# Minibinder design against a Lacticaseibacillus phosphatase family protein

The site on this Lacticaseibacillus protein-tyrosine phosphatase family protein posed a mixed chemical problem. Its loops placed phenylalanine, isoleucine and proline among aspartates and glutamines, so a binder had to cover greasy surface while accommodating polar groups that give up water reluctantly. All structures and binding outcomes here came from computation, not measurement.

Target sequence: MQTHVYSLDLRSYKLFTPVHRLTDVIIIRGGFDTPADNDEITVDRQYTRTLRVNADDLSQSIPGQPAALLTAEGATRIVKFIEQAVADSHDLVVHCFAGASRTGAVVQLTMFNYHLPLTHVQLWRALRATKSKVEEVTTKADFERLYQPNPLWTRLLQQAYAKYHDEA

Starting binder, 80 residues: MSLEELRRRGADVRIEYERRGRRYRIDIYRIKYPGEPPQYILYVYELDPDTGEPRPIHAAQSPNLRYIRLLVRLFREEYR

The two are predicted to dock like this:
Amino acid sequence: MQTHVYSLDLRSYKLFTPVHRLTDVIIIRGGFDTPADNDEITVDRQYTRTLRVNADDLSQSIPGQPAALLTAEGATRIVKFIEQAVADSHDLVVHCFAGASRTGAVVQLTMFNYHLPLTHVQLWRALRATKSKVEEVTTKADFERLYQPNPLWTRLLQQAYAKYHDEA
Amino acid sequence: MSLEELRRRGADVRIEYERRGRRYRIDIYRIKYPGEPPQYILYVYELDPDTGEPRPIHAAQSPNLRYIRLLVRLFREEYR
Repeated sequence: MQTHVYSLDLRSYKLFTPVHRLTDVIIIRGGFDTPADNDEITVDRQYTRTLRVNADDLSQSIPGQPAALLTAEGATRIVKFIEQAVADSHDLVVHCFAGASRTGAVVQLTMFNYHLPLTHVQLWRALRATKSKVEEVTTKADFERLYQPNPLWTRLLQQAYAKYHDEA
Repeated sequence: MSLEELRRRGADVRIEYERRGRRYRIDIYRIKYPGEPPQYILYVYELDPDTGEPRPIHAAQSPNLRYIRLLVRLFREEYR
């Protein structure tokens, strides 16, 4: 069975039940985010494997401001985690705060480098929308409409992907 | 314009708000490097109820101002 990827914003993640029993999750938080609340802890227990990534939605440090940028090592951990999910035929859930930037960079890799099916999930009402939206992402145009990949994350993930496959 | 120059000038937009009895501040910076599209940087702080000391709780950077505005709305109105 092929790995299916689901992208969510944080609020949708708290409402989402994985479709496949064997599902892994990449949990993306910032470098100064607080610990998960009780609702998040309960949801997290539904997943077979968890990768926690604490890195900000930034592409550079700003003098006098704290920043936790994604590192090459962090990107390598993400690639290895995806590789495990694919090898074991687990589904994969990826979420951050908005589900578009840091999540966008990760699912950019899974869609275009790994060629995995991708579903965009929003299970809560946006201020200007009245319905939940669950949408298959099948074209580059679909992807570009739904995601704003963080450039640093894109670069580091592509580099980690290339390194992983060149060393094999 | 350098990042040090931007810090010296302060935020281009500053929004203070209250949610569920807690005070917050969102600072947004616009940065334009030669040969690159503009970048927008957002910081969200919780303000200490006694001292007003800002504690960062979120940071984001994007060339897409519409995305930055979505984050502002999510923090002010939807994030719990």

Each trial edited the parent sequence, the best design up to that point, and was compared with it. Edited residues are the binder's, and the partners they touched are the target's.

Trial 1. The edits were Tyr45→Gln, in strand 3, and Arg73→Ile, in helix 2. Tyr45 had hydrogen-bonded to Gln65, and Arg73 had touched Leu127 near the like-charged Arg128. On a quick pass, the pair seemed to hurt predicted binding and was dropped. Ile73 kept Leu127 without the charge conflict, but Gln45 found no steady partner, a loss that may have outweighed the relief.

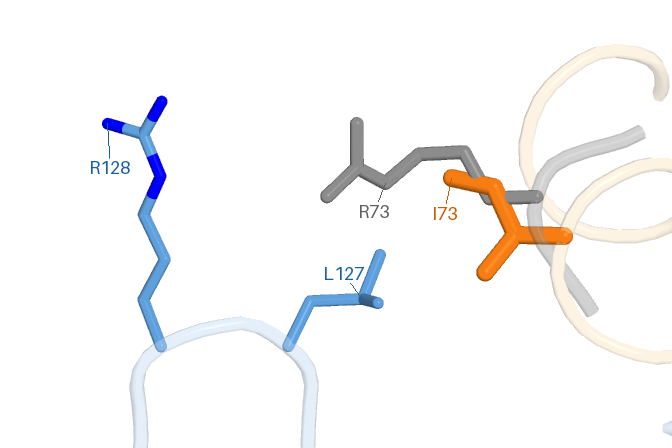
Arg73→Ile beside target Leu127 and Arg128, with the old side chain gray, the new one orange and target residues blue. These views use one predicted model apiece and draw its polar contacts as dashes; a bond that most other predictions lack is treated as absent in the text.

Trial 2. Leu65→Pro, in helix 2, and Arg80→Leu, at the C-terminus, replaced residues with no steady target contact. The variant was predicted to bind better and became the parent sequence. Neither new residue engaged the target, although binder Tyr43 gained a hydrogen bond to Gln65 and binder Ala59 a backbone one to Asp57. The benefit was presumably indirect.

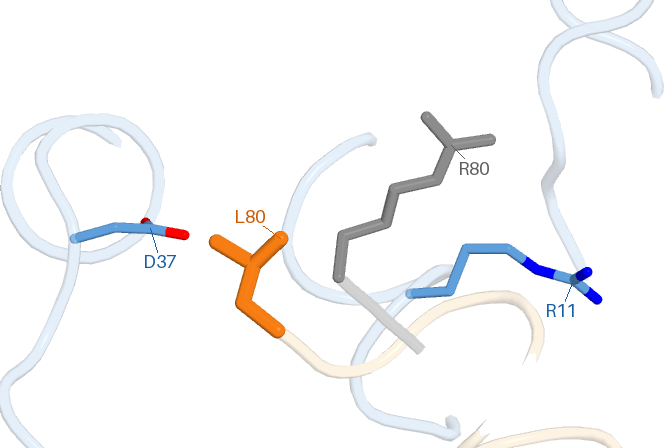
Arg80→Leu with target Arg11 and Asp37.

Trial 3. Ala60→Phe and Gln61→Pro, in strand 4, came with Glu78→Asp, in helix 2. Ala60 had touched Asp57, Gln61 had bonded to Asp57's backbone and to Ser59, and Glu78 had formed a salt bridge with Arg11. With these edits present, the modelled hold loosened greatly, and they were discarded. The pose shifted, Phe60 met Phe97, and Asp78 exchanged the salt bridge for a backbone hydrogen bond. Pro61 lost the Asp57 pairing, plausibly because proline has no amide hydrogen to donate.

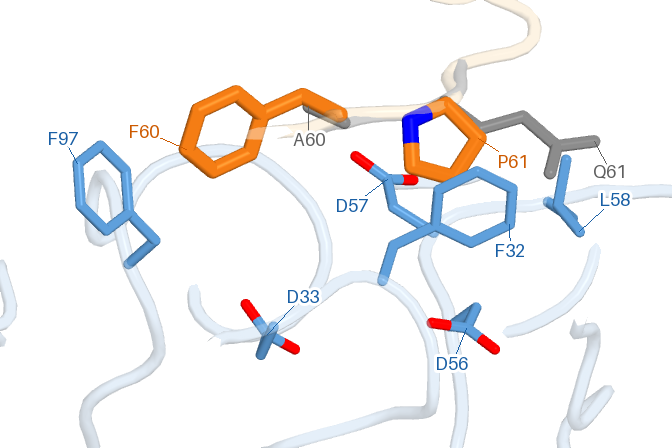
Gln61→Pro and Ala60→Phe, with the old binder laid onto the new pose, near target Phe32, Asp57, Leu58 and Phe97.

Trial 4. The edits were Leu3→Phe in helix 1, Gln61→Arg, and Asn64→Met in a loop. Leu3 had lain along Pro63, Gly64 and Pro66, Gln61 had bonded to Asp57 and Ser59, and Asn64 to Gln148. The variant was expected to bind more weakly than the parent sequence, which stayed. Phe3 kept its contacts, and Arg61 kept Asp57 but traded Ser59 for a bond to Gln60. Met64 merely touched Gln148, so the lost hydrogen bonds were a possible cause.

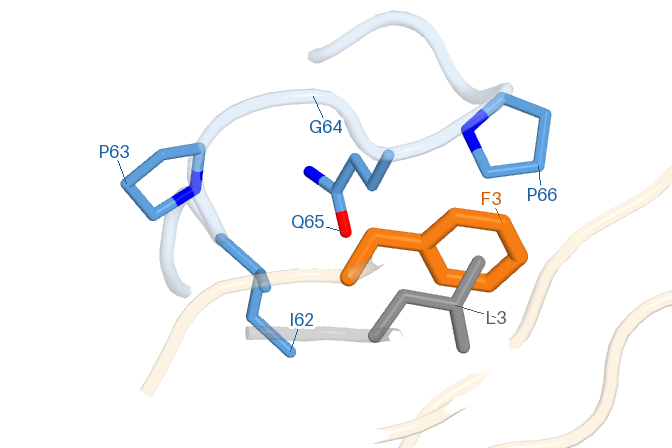
Leu3→Phe beside the target loop from Ile62 to Pro66.

Trial 5. Ile31→Val, in strand 2, accompanied Ala59→Gln, in strand 4. Ile31 had no steady partner, while Ala59 had touched Phe32 and Leu58 and paired with Asp57's backbone. Predicted association was favored over the parent sequence, and both edits were carried forward. Val31 stayed off the target. Gln59 lost the backbone pairing but kept both nonpolar neighbours and hydrogen-bonded to Asp56, Gln65 and Pro66's backbone. Its longer side chain probably filled space that alanine had left open.

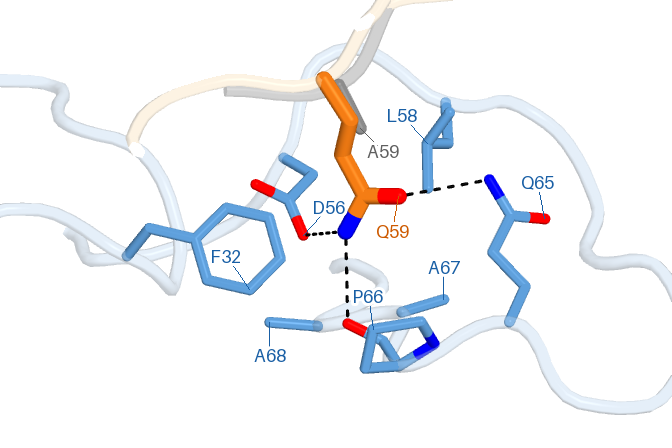
Ala59→Gln among target Phe32, Asp56, Leu58, Gln65 and Pro66.

Trial 6. Leu3→Ile was combined with Ala60→Phe. Leu3 had contacted the loop from Ile62 to Gln65, and Ala60 had touched Asp57. At first look, the pair seemed to harm computed binding and was set aside. Ile3 lost Ile62, Phe60 added Phe97, and binder Tyr43 and Gln59 both lost their hydrogen bonds to Gln65. Either a branched residue or a bulky ring could have disturbed the fit.

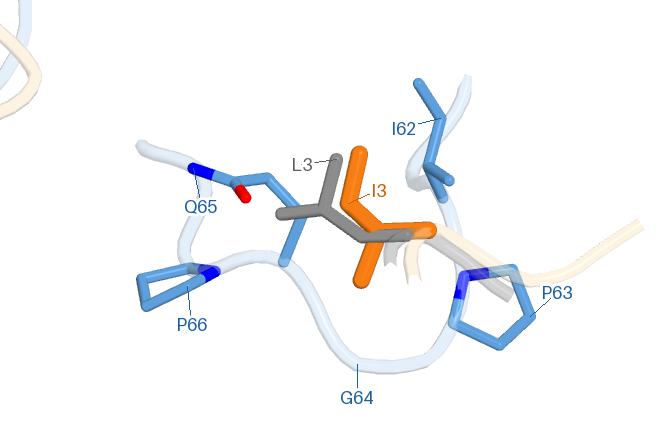
Leu3→Ile against target Ile62 to Pro66.

Trial 7. The edits were Ser2→Asn, near the N-terminus, and Gln59→Met. Ser2 had touched Pro63, and Gln59 had bonded to Asp56, Gln65 and Pro66. The modelled interface bound about the same, so the parent sequence stood. Asn2 kept Pro63. Met59 gave up those bonds but rested against Phe32, Leu58 and Gln65 and paired with Phe32's backbone, suggesting that filling this space mattered more than polarity.

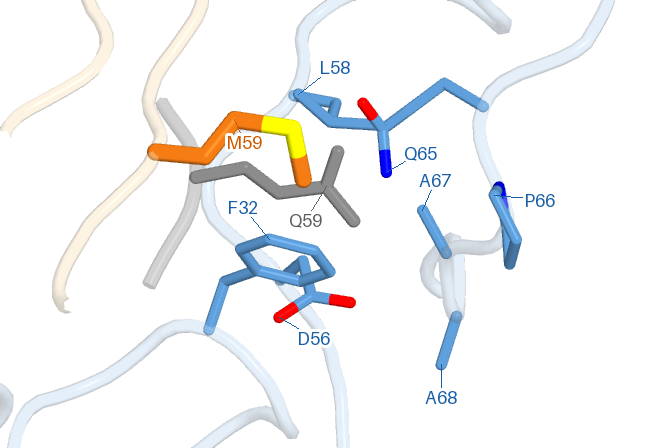
Gln59→Met among target Phe32, Asp56, Leu58, Gln65 and Pro66.

Trial 8. Tyr43→Phe in strand 3, His58→Phe in strand 4 and Arg69→Asn in helix 2 came together. Tyr43 had hydrogen-bonded to Gln65, His58 had touched Phe97, and Arg69 had no steady partner. Given these edits, the hold was predicted to tighten, and all were kept. Phe43 lay against Gln65, Phe58 against Phe97, and Asn69 stayed off the target. Less polar rings may have been cheaper to bury, though no edit was tested alone.

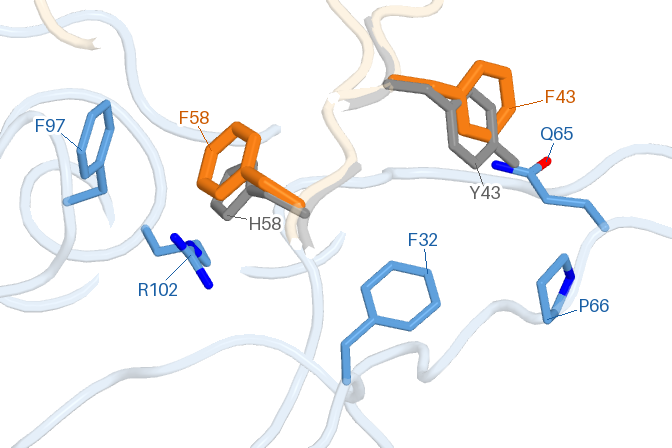
His58→Phe and Tyr43→Phe with target Phe32, Gln65, Pro66, Phe97 and Arg102.

Trial 9. Tyr33→Trp, in a loop, joined Tyr67→Lys and Leu74→Tyr, in helix 2. Tyr33 had touched Gln60 and Ile62, Tyr67 had bonded to Asp57 and touched Ser101, and Leu74 had met Phe97 and Ala98. The variant was expected to bind less tightly and was not kept. Trp33 retained its partners, and Tyr74 traded Ala98 for Asp9. Lys67 formed a salt bridge with Asp57 and bonded to Ser101, but binder Asn64 lost its bond to Gln148. Charge pairing perhaps could not replace the tyrosine ring.

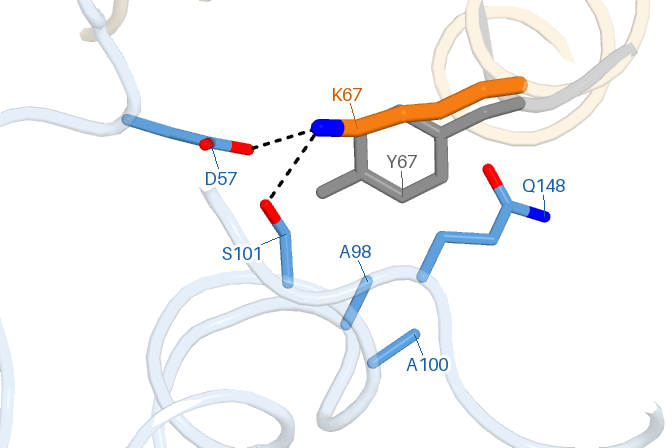
Tyr67→Lys near target Asp57, Ser101 and Gln148.

Trial 10. The edits were Leu6→Phe, in helix 1, and Pro56→Leu, in strand 4. Leu6 had rested on Ile62 and Pro56 on Phe32. Computed association was strongly disfavored, and the parent sequence remained. Leu56 still touched Phe32, but Phe6 had no steady contact, and binder Tyr33 and Glu36 lost their hold on the Gln60–Ile62 stretch. The added bulk may have unseated that side of the interface.

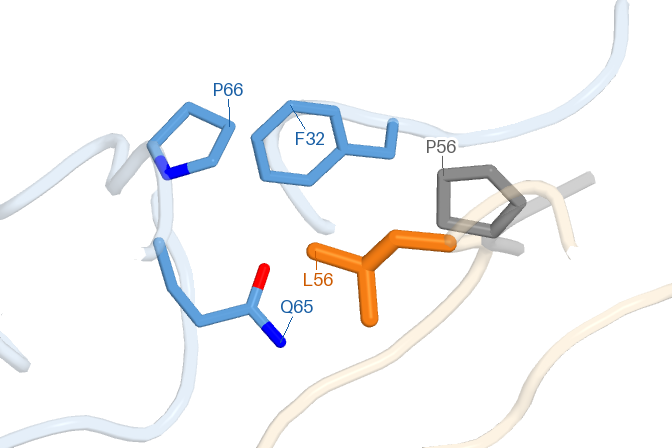
Pro56→Leu with target Phe32, Gln65 and Pro66.

Trial 11. Ile57→Leu, in strand 4, accompanied Tyr67→Thr. Ile57 had only grazed Phe32 and Thr34, whereas Tyr67 had engaged Asp57 and Ser101. A quick pass suggested that the pair hurt predicted binding, and it was dropped. The pose moved, neither new residue held a contact, and binder Asn64 again lost its bond to Gln148. Threonine was probably too short to stand in for tyrosine.

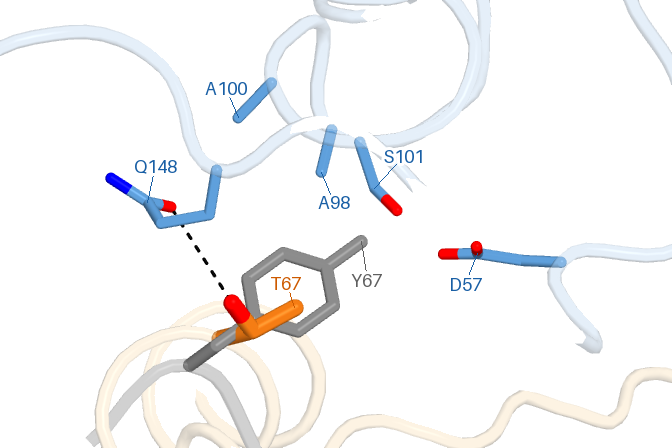
Tyr67→Thr near target Asp57, Ser101 and Gln148.

Trial 12. The edits were Tyr33→Leu, Glu36→Tyr in a loop, and Phe75→Ile in helix 2. Tyr33 had touched Gln60 and Ile62, Glu36 had bonded to Gln60, and Phe75 had met Phe97. The interface was predicted to bind much as before, leaving the parent sequence in place. All three kept their partners, although Tyr36 touched Gln60 without bonding. Nonpolar contact at binder positions 33 and 75 apparently did not require a ring.

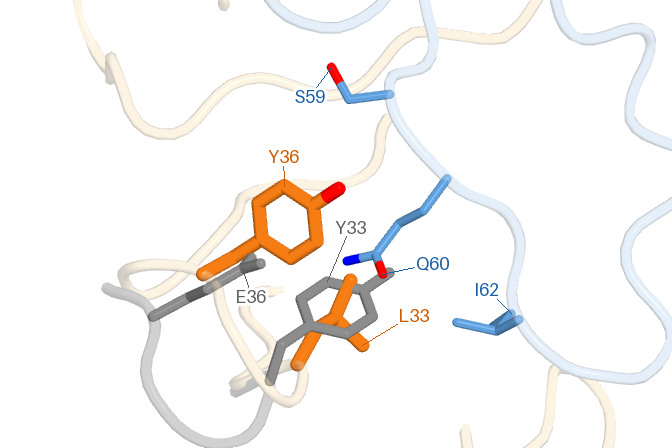
Tyr33→Leu and Glu36→Tyr beside target Ser59, Gln60 and Ile62.

Trial 13. Glu36→Ser came with Leu74→Met. Glu36 had bonded to Gln60, and Leu74 had touched Phe97 and Ala98. With both present, the modelled hold stayed about level, and neither was adopted. Ser36 lost contact, while Met74 kept both partners and added Asp9. The bond to Gln60 seemed dispensable, unless methionine compensated for it.

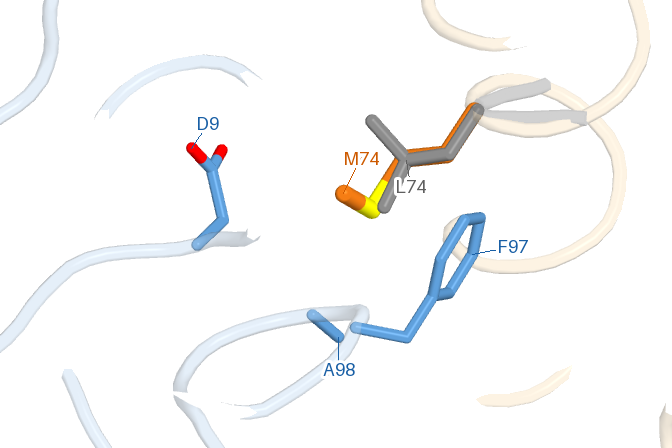
Leu74→Met with target Asp9, Phe97 and Ala98.

Trial 14. Tyr67→Gln was paired with Phe75→Val. Tyr67 had engaged Asp57 and Ser101, and Phe75 had touched Phe97. The variant was expected to bind far more weakly and was discarded. Gln67 only brushed Ala98, Ala100 and Gln148, while the smaller Val75 still reached Phe97. Losing tyrosine's ring and its bond to Asp57 was a likely contributor.

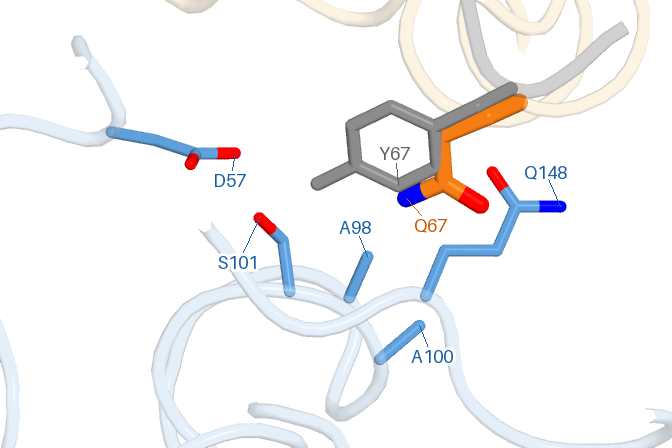
Tyr67→Gln near target Asp57, Ala98, Ala100, Ser101 and Gln148.

Trial 15. The edits were Leu3→Lys and, in helix 2, Leu71→Arg. Leu3 had touched Ile62 and Gly64 and paired with Pro63's backbone, and Leu71 had rested on Phe97. Predicted association was heavily disfavored, and the parent sequence stayed. The variant could not be placed reliably, so its contacts were unknown. Charges facing nonpolar patches would plausibly have been costly to bury.

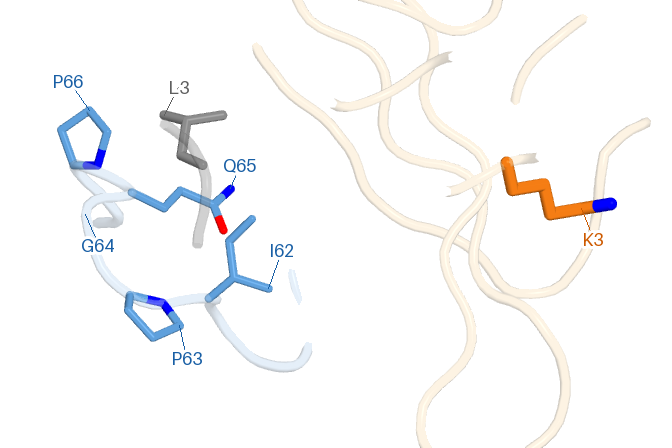
Leu3→Lys, with the variant laid onto the earlier design's pose, beside target Ile62 to Pro66.

Trial 16. Ser2→Phe accompanied Leu3→Ile. Ser2 had touched Pro63, and Leu3 had engaged Ile62, Pro63 and Gly64. On a first reading, the pair seemed to hurt computed binding and was not kept. Phe2 added Ile62 and Ile3 added Gln65, but binder Leu6 and Tyr33 lost Ile62, and binder Glu36 lost its bond to Gln60. The new contacts may have displaced better ones.

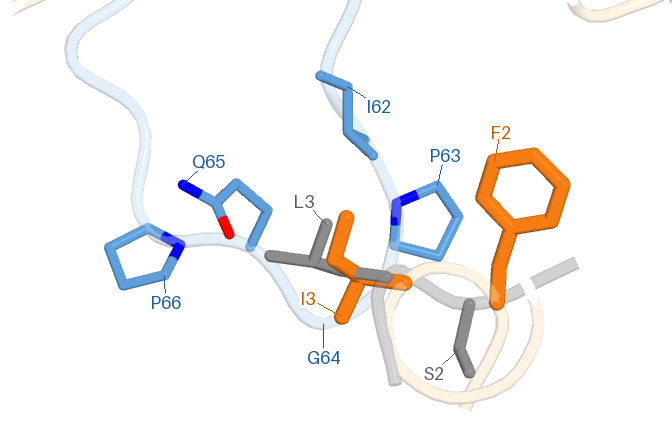
Leu3→Ile and Ser2→Phe against target Ile62 to Pro66.

The best design was the one from trial 8, carrying Ile31→Val, Tyr43→Phe, His58→Phe, Ala59→Gln, Leu65→Pro, Arg69→Asn and Arg80→Leu. It was predicted to bind far better than the starting binder, with a confidently modelled interface.

Final sequence: MSLEELRRRGADVRIEYERRGRRYRIDIYRVKYPGEPPQYILFVYELDPDTGEPRPIFQAQSPNPRYINLLVRLFREEYL

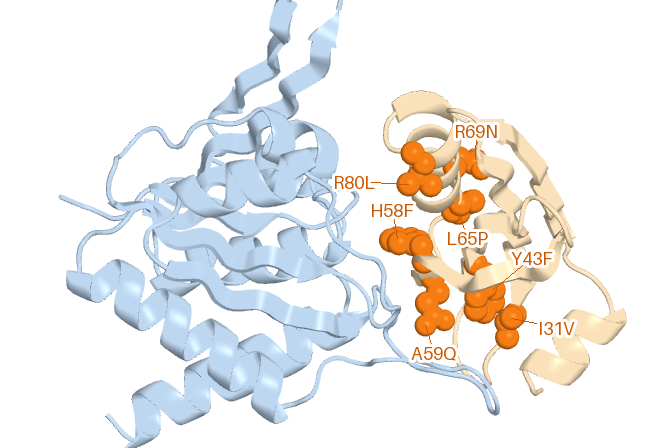
The whole final complex, with the target pale blue, the binder pale orange and side chains that differ from the start as orange spheres.

The predictions favored nonpolar cover at both ends of the site. Binder Phe58, Leu71, Leu74, Phe75 and Tyr79 surrounded target Phe97, with methionine tolerated at 74 and isoleucine at 75. Binder Leu3, Leu6, Tyr33 and Phe43 covered the target's Gln60–Gln65 loop, and binder Pro56 met Phe32. Between these patches, the favored binder had a long, uncharged side chain at 59, Gln61 paired with Asp57's backbone, and Tyr67 bonded to Asp57. Binder Asn64 bonded to Gln148, and binder Glu78 formed a salt bridge with Arg11.

Because edits came in groups, the cautions are inferences. The predictions went against variants that replaced binder Leu3, Gln61 or Tyr67, added bulk at binder positions 6, 56 or 60, or set charges against the nonpolar patches.